# Nanobody substitutions at a THEM4 interface

The target is the acyl-coenzyme A thioesterase THEM4 from a Planctomycetota bacterium, possibly just one domain of it. The site includes helical residues, neighbouring loops and a little strand. All structures and binding effects described here come from computation, not experiment.

Target sequence: MKMDKKTPYRLPQHGQCFLCSPNSGSGVDIVFYTDGKVITGKTTLKEMHQGPPGHSHGGVLLALLDEAMGAAAWVNGYPVLAAHVEGDFKNPVPLGREIEIKAWVKESKGRKVFTEAEIHLDGGTLATVGKGIFIVAEKFFESKMPEIQKAIEDGSPVSAPEKEKERE

The starting nanobody: EVQLVESGGGLVQAGGSLRLFCAASGFLNNRLGMAWLRQAPGKRREWVALISFKGKQYYADSVKDRFTISRDNAKNTVSLQMNSLKPEDTAIYFCARPIVSGRFLWGQGTQVTVSS

The predicted pose of the binder on its target:
């Protein structure tokens, strides 16, 4: 199998993620792609995501920024949890029109990973700018080993290789 | 789409050895950890070995001192050296790697059969 270096990879469904899981009921259903450094994704927000008339709720936009920036940190090799997320709303985001989000790691210092993201409207207008501080959380994630081992010992359902079931 | 591919499985006599390999395709950063799991016929899937993103190694009690997990960052591969194999080690072996928070990418598995 030979990989095309210019072709972005599609990230798998993110568990019970509010934004990327079609089973969440949120309706956002965004699919993320990456080249190993930058996260990209496209979605079209619907009436159920409304804040101001005909436009997206700012909280939905913040959630998109958070998810994309976190994924950017992870694909760059940082197992992180969010510590700070901020959004700057430059232009309203109309419902029913496709938007594109991009996210990347700006820098890392010690356990802090600084991220940035942008949401653009179709046609390229910059709508939202995100900045994040994420913390490498090795201890938190490694502390879950006892729960994983116990679930296996208790006979939790076995996930198929292509599709993994959530343990909780 | 990102994939994990296991190799190195096969038929071996009890007391023998096998080395499994797990290769990731694409631009995946190899700083994240990887795990080996196995599922024997009619049994539940069980965790076998883990190497963390900082290279710390963890083993299930049933394989400790017989199996060794290692990582080759240059090749973006993880291997499992299995020594002193027993019939109880017969299983499909899967590698798993975290890709984003809370999700692991799984391979299709490789069969290991240990004859008595």

Residues are numbered sequentially along each chain, not by an antibody scheme. Substitutions are always in the binder. Each mutant is built from and compared with the working design, the best so far.

## p.Gly33Leu/p.Lys54Gly/p.Gly102Leu

With these three substitutions, predicted affinity rises. In CDR1, Leu33 packs against target Ile148, where glycine made no steady contact. CDR2 gives up Lys54's salt bridge to target Glu138, and Leu102 in CDR3 only grazes target Glu147 and Ile148. Added hydrophobic contact may outweigh the lost bridge, though no substitution is isolated. This becomes the working design.

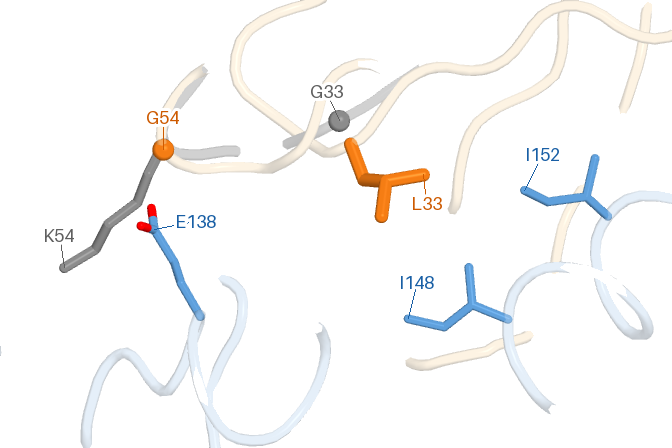
Close-up of p.Lys54Gly/p.Gly33Leu near target Glu138, Ile148 and Ile152, with old side chains gray, new ones orange and target residues blue. Here and below, any dashes link polar atoms that lie close in one sampled model; a bond that most other predictions lack is treated as absent in the text.

## p.Phe27Leu/p.Phe53Leu/p.Leu102Val

The predicted effect of this trio is strongly negative, and no reliable pose emerges. Phe27 had rested on target Tyr9, Thr34 and Gly36, and Phe53 on target Trp74, Pro79, Glu138 and Phe141. Leucine may be too small to replace these rings.

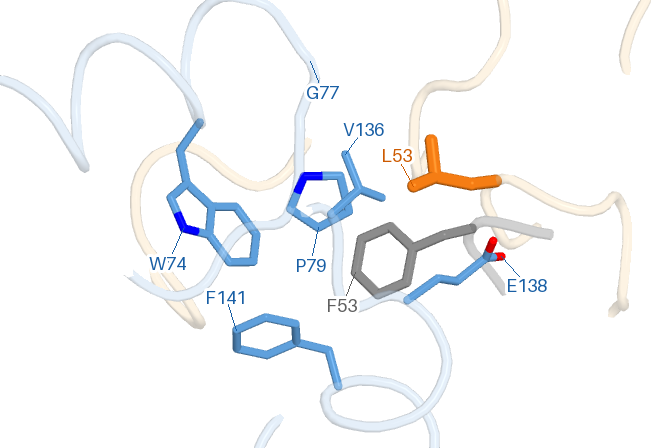
Position 53 in p.Phe53Leu, with target Trp74, Pro79, Glu138 and Phe141.

## p.Phe104Asn

Asparagine at 104 makes the modelled interaction weaker. The CDR3 phenylalanine covered target Ile148 and Ile152, whereas Asn104 only brushes target Pro157, and the binder shifts. A small polar amide appears a poor partner for the two isoleucines.

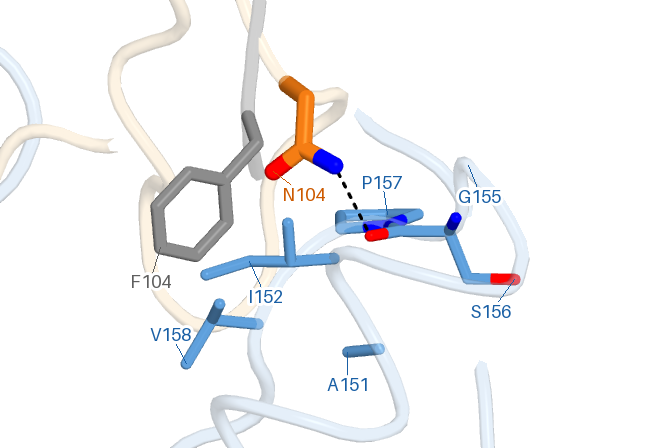
The p.Phe104Asn site near target Ile152 and Pro157, with the old binder overlaid on the new pose.

## p.Arg31Leu/p.Leu33Tyr/p.Leu105Phe

Predicted affinity falls for this mutant. Leu31 trades a hydrogen bond to the backbone of target Asn76 for packing on target Pro79 and Val136. Tyr33 and Phe105 retain their predecessors' partners, target Ile148 and Val158. Binder Phe53, however, loses target Trp74, Pro79 and Phe141, which may account for the decline.

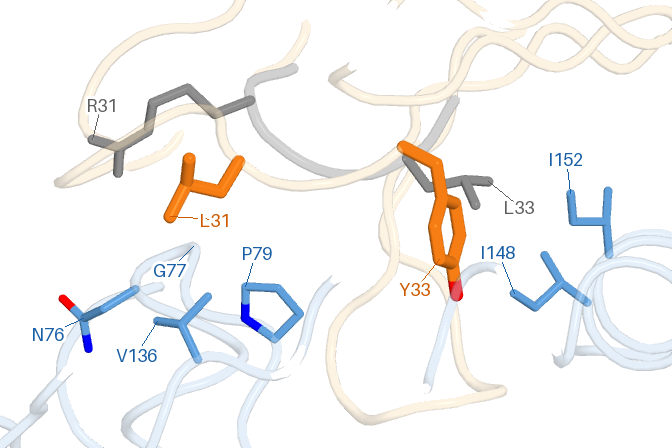
View of p.Leu33Tyr/p.Arg31Leu with target Asn76, Pro79, Val136 and Ile148.

## p.Leu50Phe/p.Arg103His/p.Phe104Gln

Together these make the modelled interaction much weaker, leaving the binder's placement uncertain. Leu50 had contacted target Met145, Arg103 had formed a salt bridge with target Glu67, and Phe104 had covered the two isoleucines. Mostly neutral histidine and polar glutamine are unlikely to fill the latter two roles.

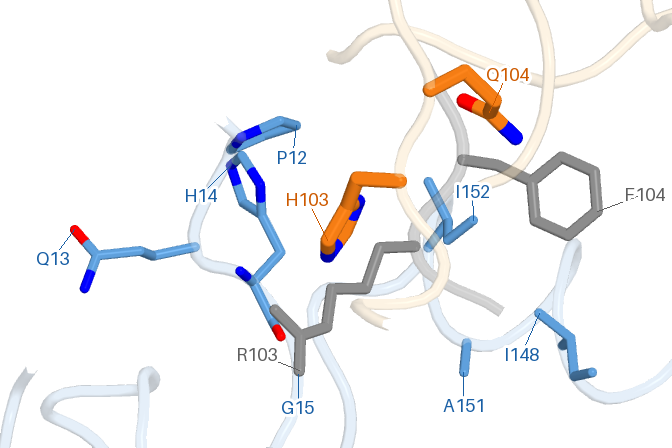
Detail of p.Arg103His/p.Phe104Gln with target His14, Ile148 and Ile152.

## p.Asn29Ala/p.Ile99Pro/p.Val100Ala

Here predicted affinity falls sharply, and the complex cannot be modelled with confidence. Asn29 had little contact to lose, but Ile99 lay against target Leu11 and Pro12, and Val100 against target Leu11, Ala71 and Trp74. Trimming both CDR3 side chains plausibly leaves this nonpolar surface uncovered.

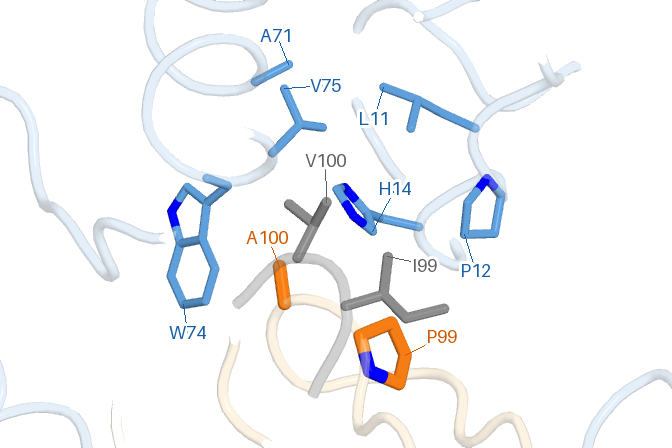
Substitutions p.Ile99Pro/p.Val100Ala beside target Leu11, Pro12, Ala71 and Trp74.

## p.Val100Tyr

Tyrosine at 100 leaves predicted affinity essentially unchanged. It keeps target Ala71 and Trp74 and adds a hydrogen bond to target Glu67, but drops target Leu11, while binder Ser101 loses target Trp74. Gains and losses seem to cancel, and the working design keeps valine.

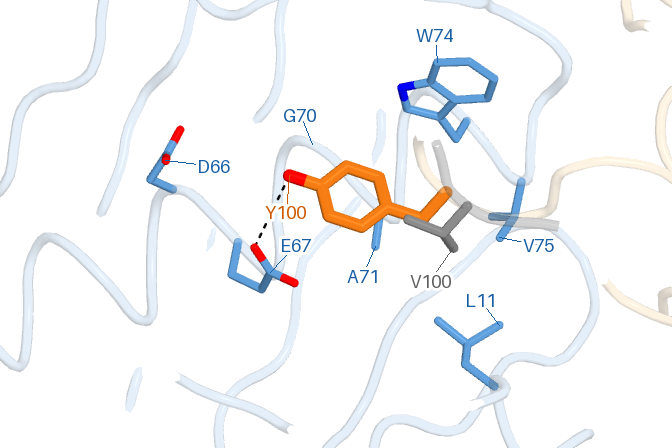
Close-up of p.Val100Tyr among target Leu11, Glu67, Ala71 and Trp74.

## p.Phe27Met/p.Leu28Gly/p.Phe53Asp

This combination has a large negative predicted effect and yields no dependable pose. Leu28 had no steady contact, but both phenylalanines did. Asp53 would bring a negative charge to a largely nonpolar patch bordered by target Glu138, a likely mismatch.

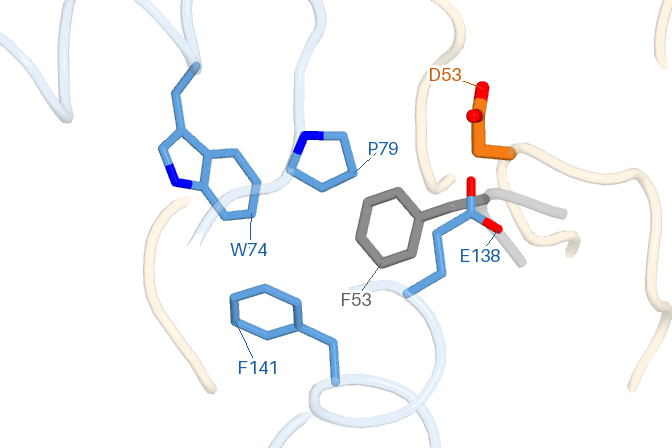
The p.Phe53Asp site overlaid on the earlier pose, with target Trp74, Pro79, Glu138 and Phe141.

## p.Leu33Pro/p.Tyr58Lys/p.Leu102Tyr

The modelled interaction gets far weaker with these three, and the pose is unresolved. Leu33 and Tyr58 had packed against target Ile148 and Met145, while Leu102 made only glancing contact. Proline may distort the backbone, and lysine would put a charge beside the methionine.

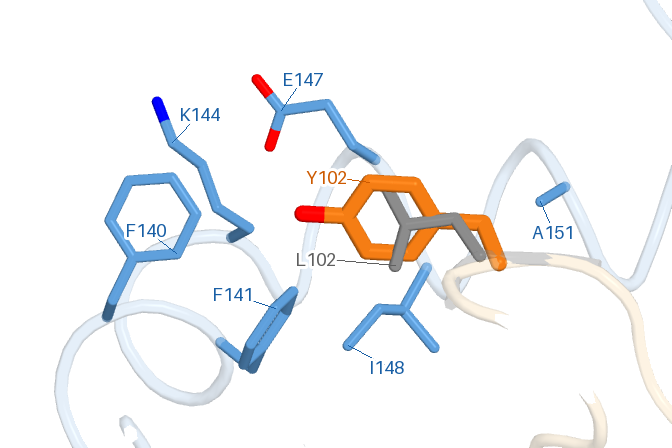
View of p.Leu102Tyr with target Phe141, Glu147 and Ile148.

## p.Leu33Asp

Aspartate at 33 alone makes predicted affinity fall steeply, with no trustworthy pose. Leucine had packed against target Ile148. Since even glycine allowed a pose in the starting design, the cost of burying a carboxylate probably adds to that of the lost packing.

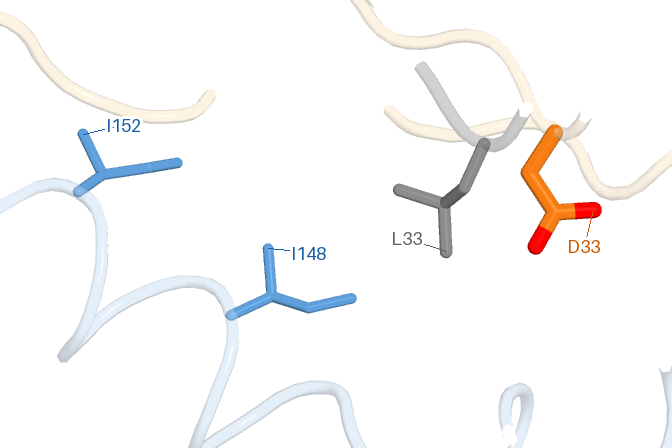
Detail of p.Leu33Asp facing target Ile148 and Ile152.

## p.Leu32His/p.Ser52Gly/p.Leu102Arg

For this set the predicted effect is strongly negative, and the model cannot place the binder reliably. Leu32 had sat against target Gly77 and Pro79, and Ser52 had hydrogen-bonded to target Glu142. Glycine lacks that hydroxyl, and Arg102 would add charge near target Ile148. Any of the three could be responsible.

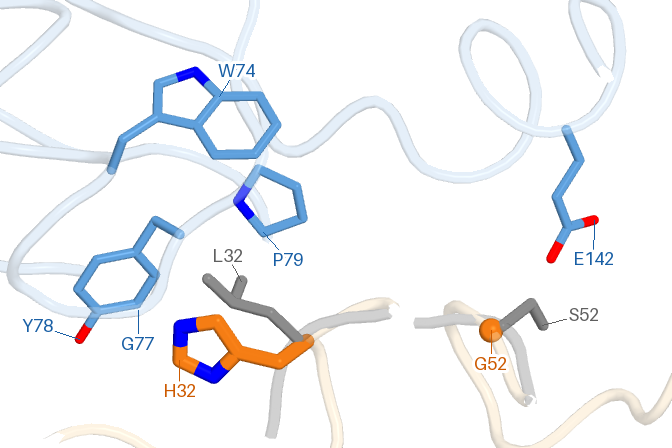
Substitutions p.Leu32His/p.Ser52Gly overlaid on the earlier pose, with target Gly77, Pro79 and Glu142.

## p.Phe27Lys/p.Val100Glu/p.Phe104His

These substitutions make the modelled interaction weaker. In a shifted pose, Lys27 loses the phenylalanine's partners and only skims target residues 76–78, and His104 retains target Ile152 but not Ile148. Glu100 lies close to target Glu67, where like charges probably repel.

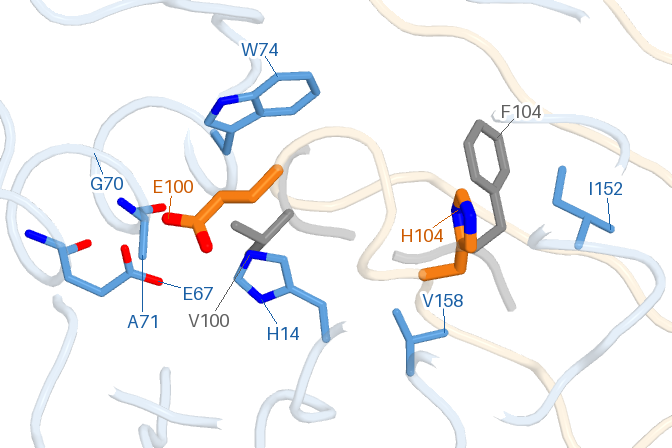
Close-up of p.Phe104His/p.Val100Glu with target His14, Glu67, Trp74 and Ile152.

## p.Ile99Pro

On its own, proline at 99 has a negative predicted effect. Packing on target Leu11 and Pro12 gives way to marginal contact with target Ala151. The pose shifts, and the neighbouring binder residues Pro98 and Val100 lose target Trp74 and Ala71, respectively. A second consecutive proline may reshape CDR3.

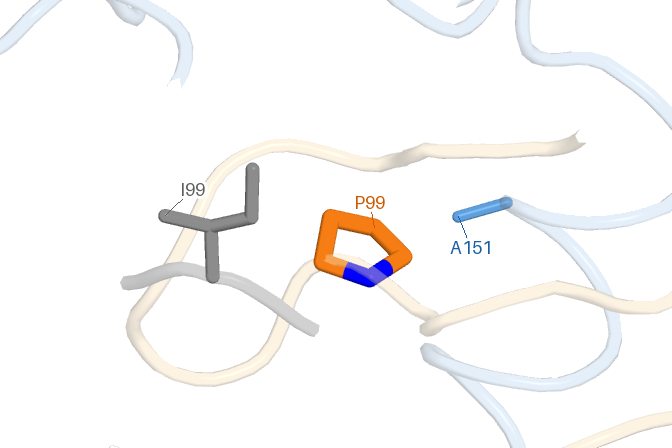
The p.Ile99Pro site and target Ala151, with the old binder overlaid on the new pose.

## p.Phe27Thr/p.Phe53Lys/p.Val100Tyr

Predicted affinity falls with this trio. Thr27 has no steady partner, Lys53 merely grazes target Glu138, and binder Ser52 loses its hydrogen bond to target Glu142. Tyr100 again bonds to target Glu67. Because it was neutral alone, the two missing phenylalanines are the likelier cause.

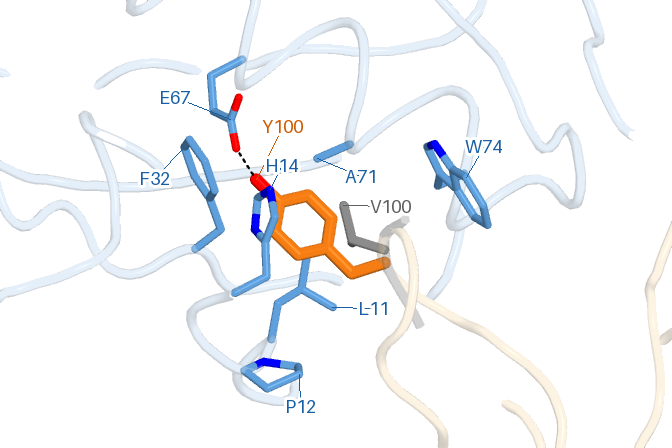
View of p.Val100Tyr with target Leu11, His14, Glu67 and Ala71.

## p.Leu33Phe/p.Ile99Leu/p.Leu105Pro

The modelled interaction gets much weaker in this mutant. The pose shifts: Phe33 meets target Pro79 and Met145 instead of Ile148, Leu99 keeps only faint contact with target Tyr9 and Leu11, and Pro105 leaves target Val158. Binder Phe53 also loses target Trp74 and Phe141. All three replacements are nonpolar, suggesting that shape matters too.

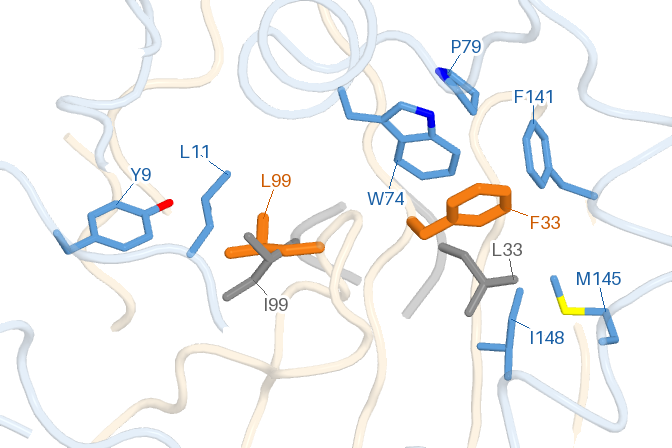
Detail of p.Ile99Leu/p.Leu33Phe with target Tyr9, Leu11, Pro79, Met145 and Ile148.

## p.Asn29Trp/p.Leu102Ile/p.Phe104Pro

Under these substitutions predicted affinity falls a long way, and no credible pose is found. Asn29 and Leu102 had only light contacts. Pro104 removes the ring covering target Ile148 and Ile152 and restricts the backbone, making it a likely contributor.

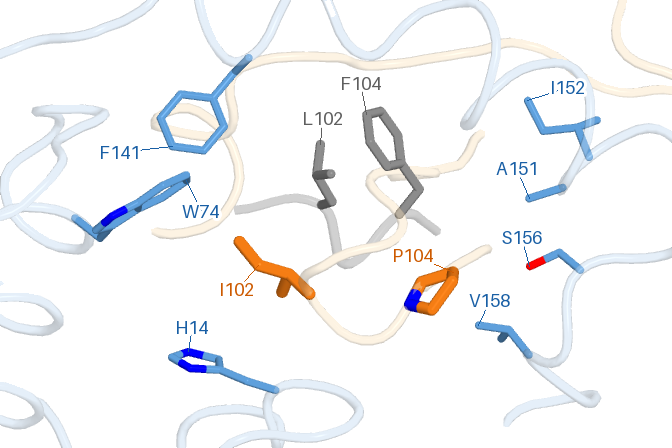
Substitutions p.Phe104Pro/p.Leu102Ile near target Trp74, Phe141, Ala151 and Ile152.

## p.Leu105Ile

With isoleucine at 105, the modelled interaction gets much stronger. Both side chains pack against target Val158, but binder Phe104 now forms a backbone-to-backbone hydrogen bond with target Ser156. Beta-branched isoleucine may favour an extended conformation that permits this pairing, although the contacts hardly explain so large a gain. The working design takes on Ile105.

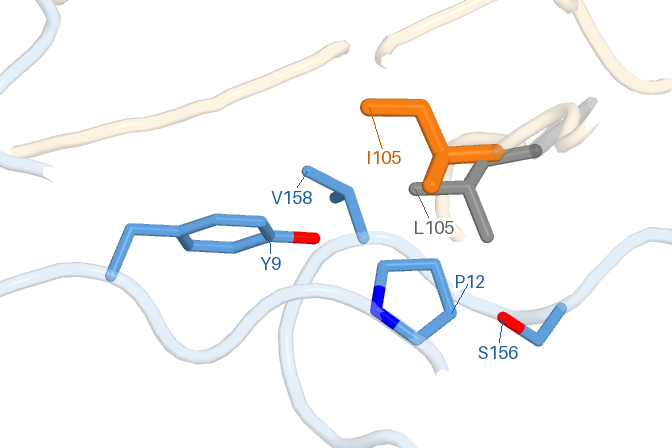
Close-up of p.Leu105Ile with target Tyr9, Pro12, Ser156 and Val158.

## p.Asn29Ser/p.Tyr58Ile/p.Ser101Arg

The predicted effect of these three is positive. Ser29 turns a glancing contact with target Gly77 into a backbone hydrogen bond, and Ile58 preserves packing on target Met145. Arg101 keeps serine's contact with target Trp74 and adds a salt bridge to target Glu67, a natural fit for a long basic side chain. Their separate contributions are unknown, and all three are carried forward.

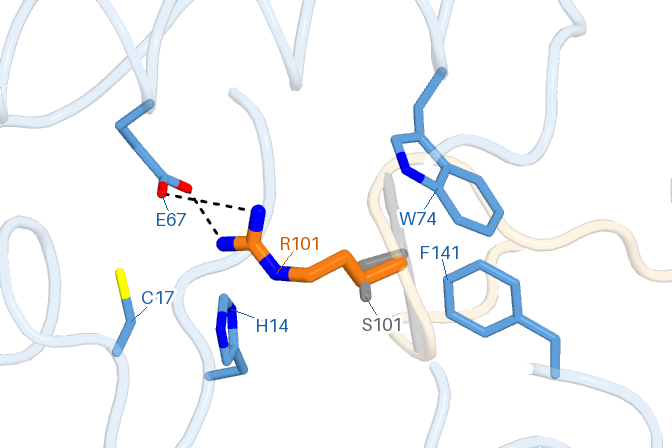
View of p.Ser101Arg with target His14, Glu67 and Trp74.

## The resulting design

The best design combines p.Asn29Ser/p.Gly33Leu/p.Lys54Gly/p.Tyr58Ile/p.Ser101Arg/p.Gly102Leu/p.Leu105Ile. Its predicted affinity is far above that of the start, and its interface is modelled with confidence.

Its sequence: EVQLVESGGGLVQAGGSLRLFCAASGFLSNRLLMAWLRQAPGKRREWVALISFGGKQIYADSVKDRFTISRDNAKNTVSLQMNSLKPEDTAIYFCARPIVRLRFIWGQGTQVTVSS

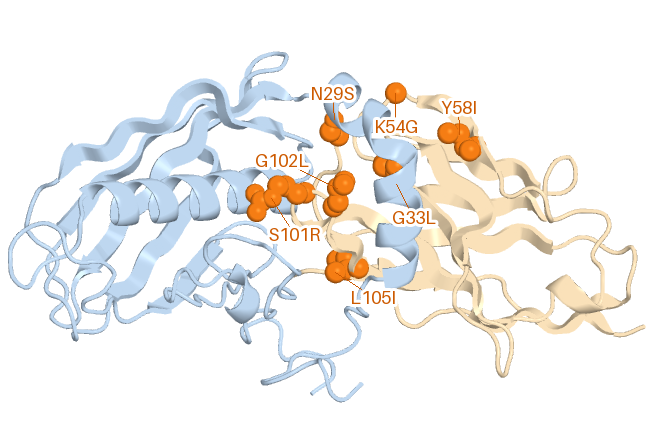
The whole final complex, with the target pale blue, the binder pale orange and side chains that differ from the start as orange spheres.

## What the target wants from a binder

The predictions favour nonpolar cover for target Ile148 and Ile152, supplied by binder Leu33 and Phe104, and for target Leu11 and Pro12, supplied by Ile99. Position 100 accepts valine or tyrosine against target Ala71 and Trp74. Isoleucine is preferred at 105, beside target Val158 and the backbone pairing with target Ser156.

Evidence from combined substitutions is less direct. It supports an aromatic ring at binder position 53, against target Trp74, Pro79 and Phe141, and perhaps another at 27. It also supports polar partners for the target's acids, with Arg101 meeting target Glu67 and Ser52 meeting target Glu142.

The predictions disfavour aspartate at 33, asparagine at 104 and proline at 99, each unfavourable alone. More tentatively, they argue against aromatic bulk at 33 and an acidic side chain at 100, next to target Glu67.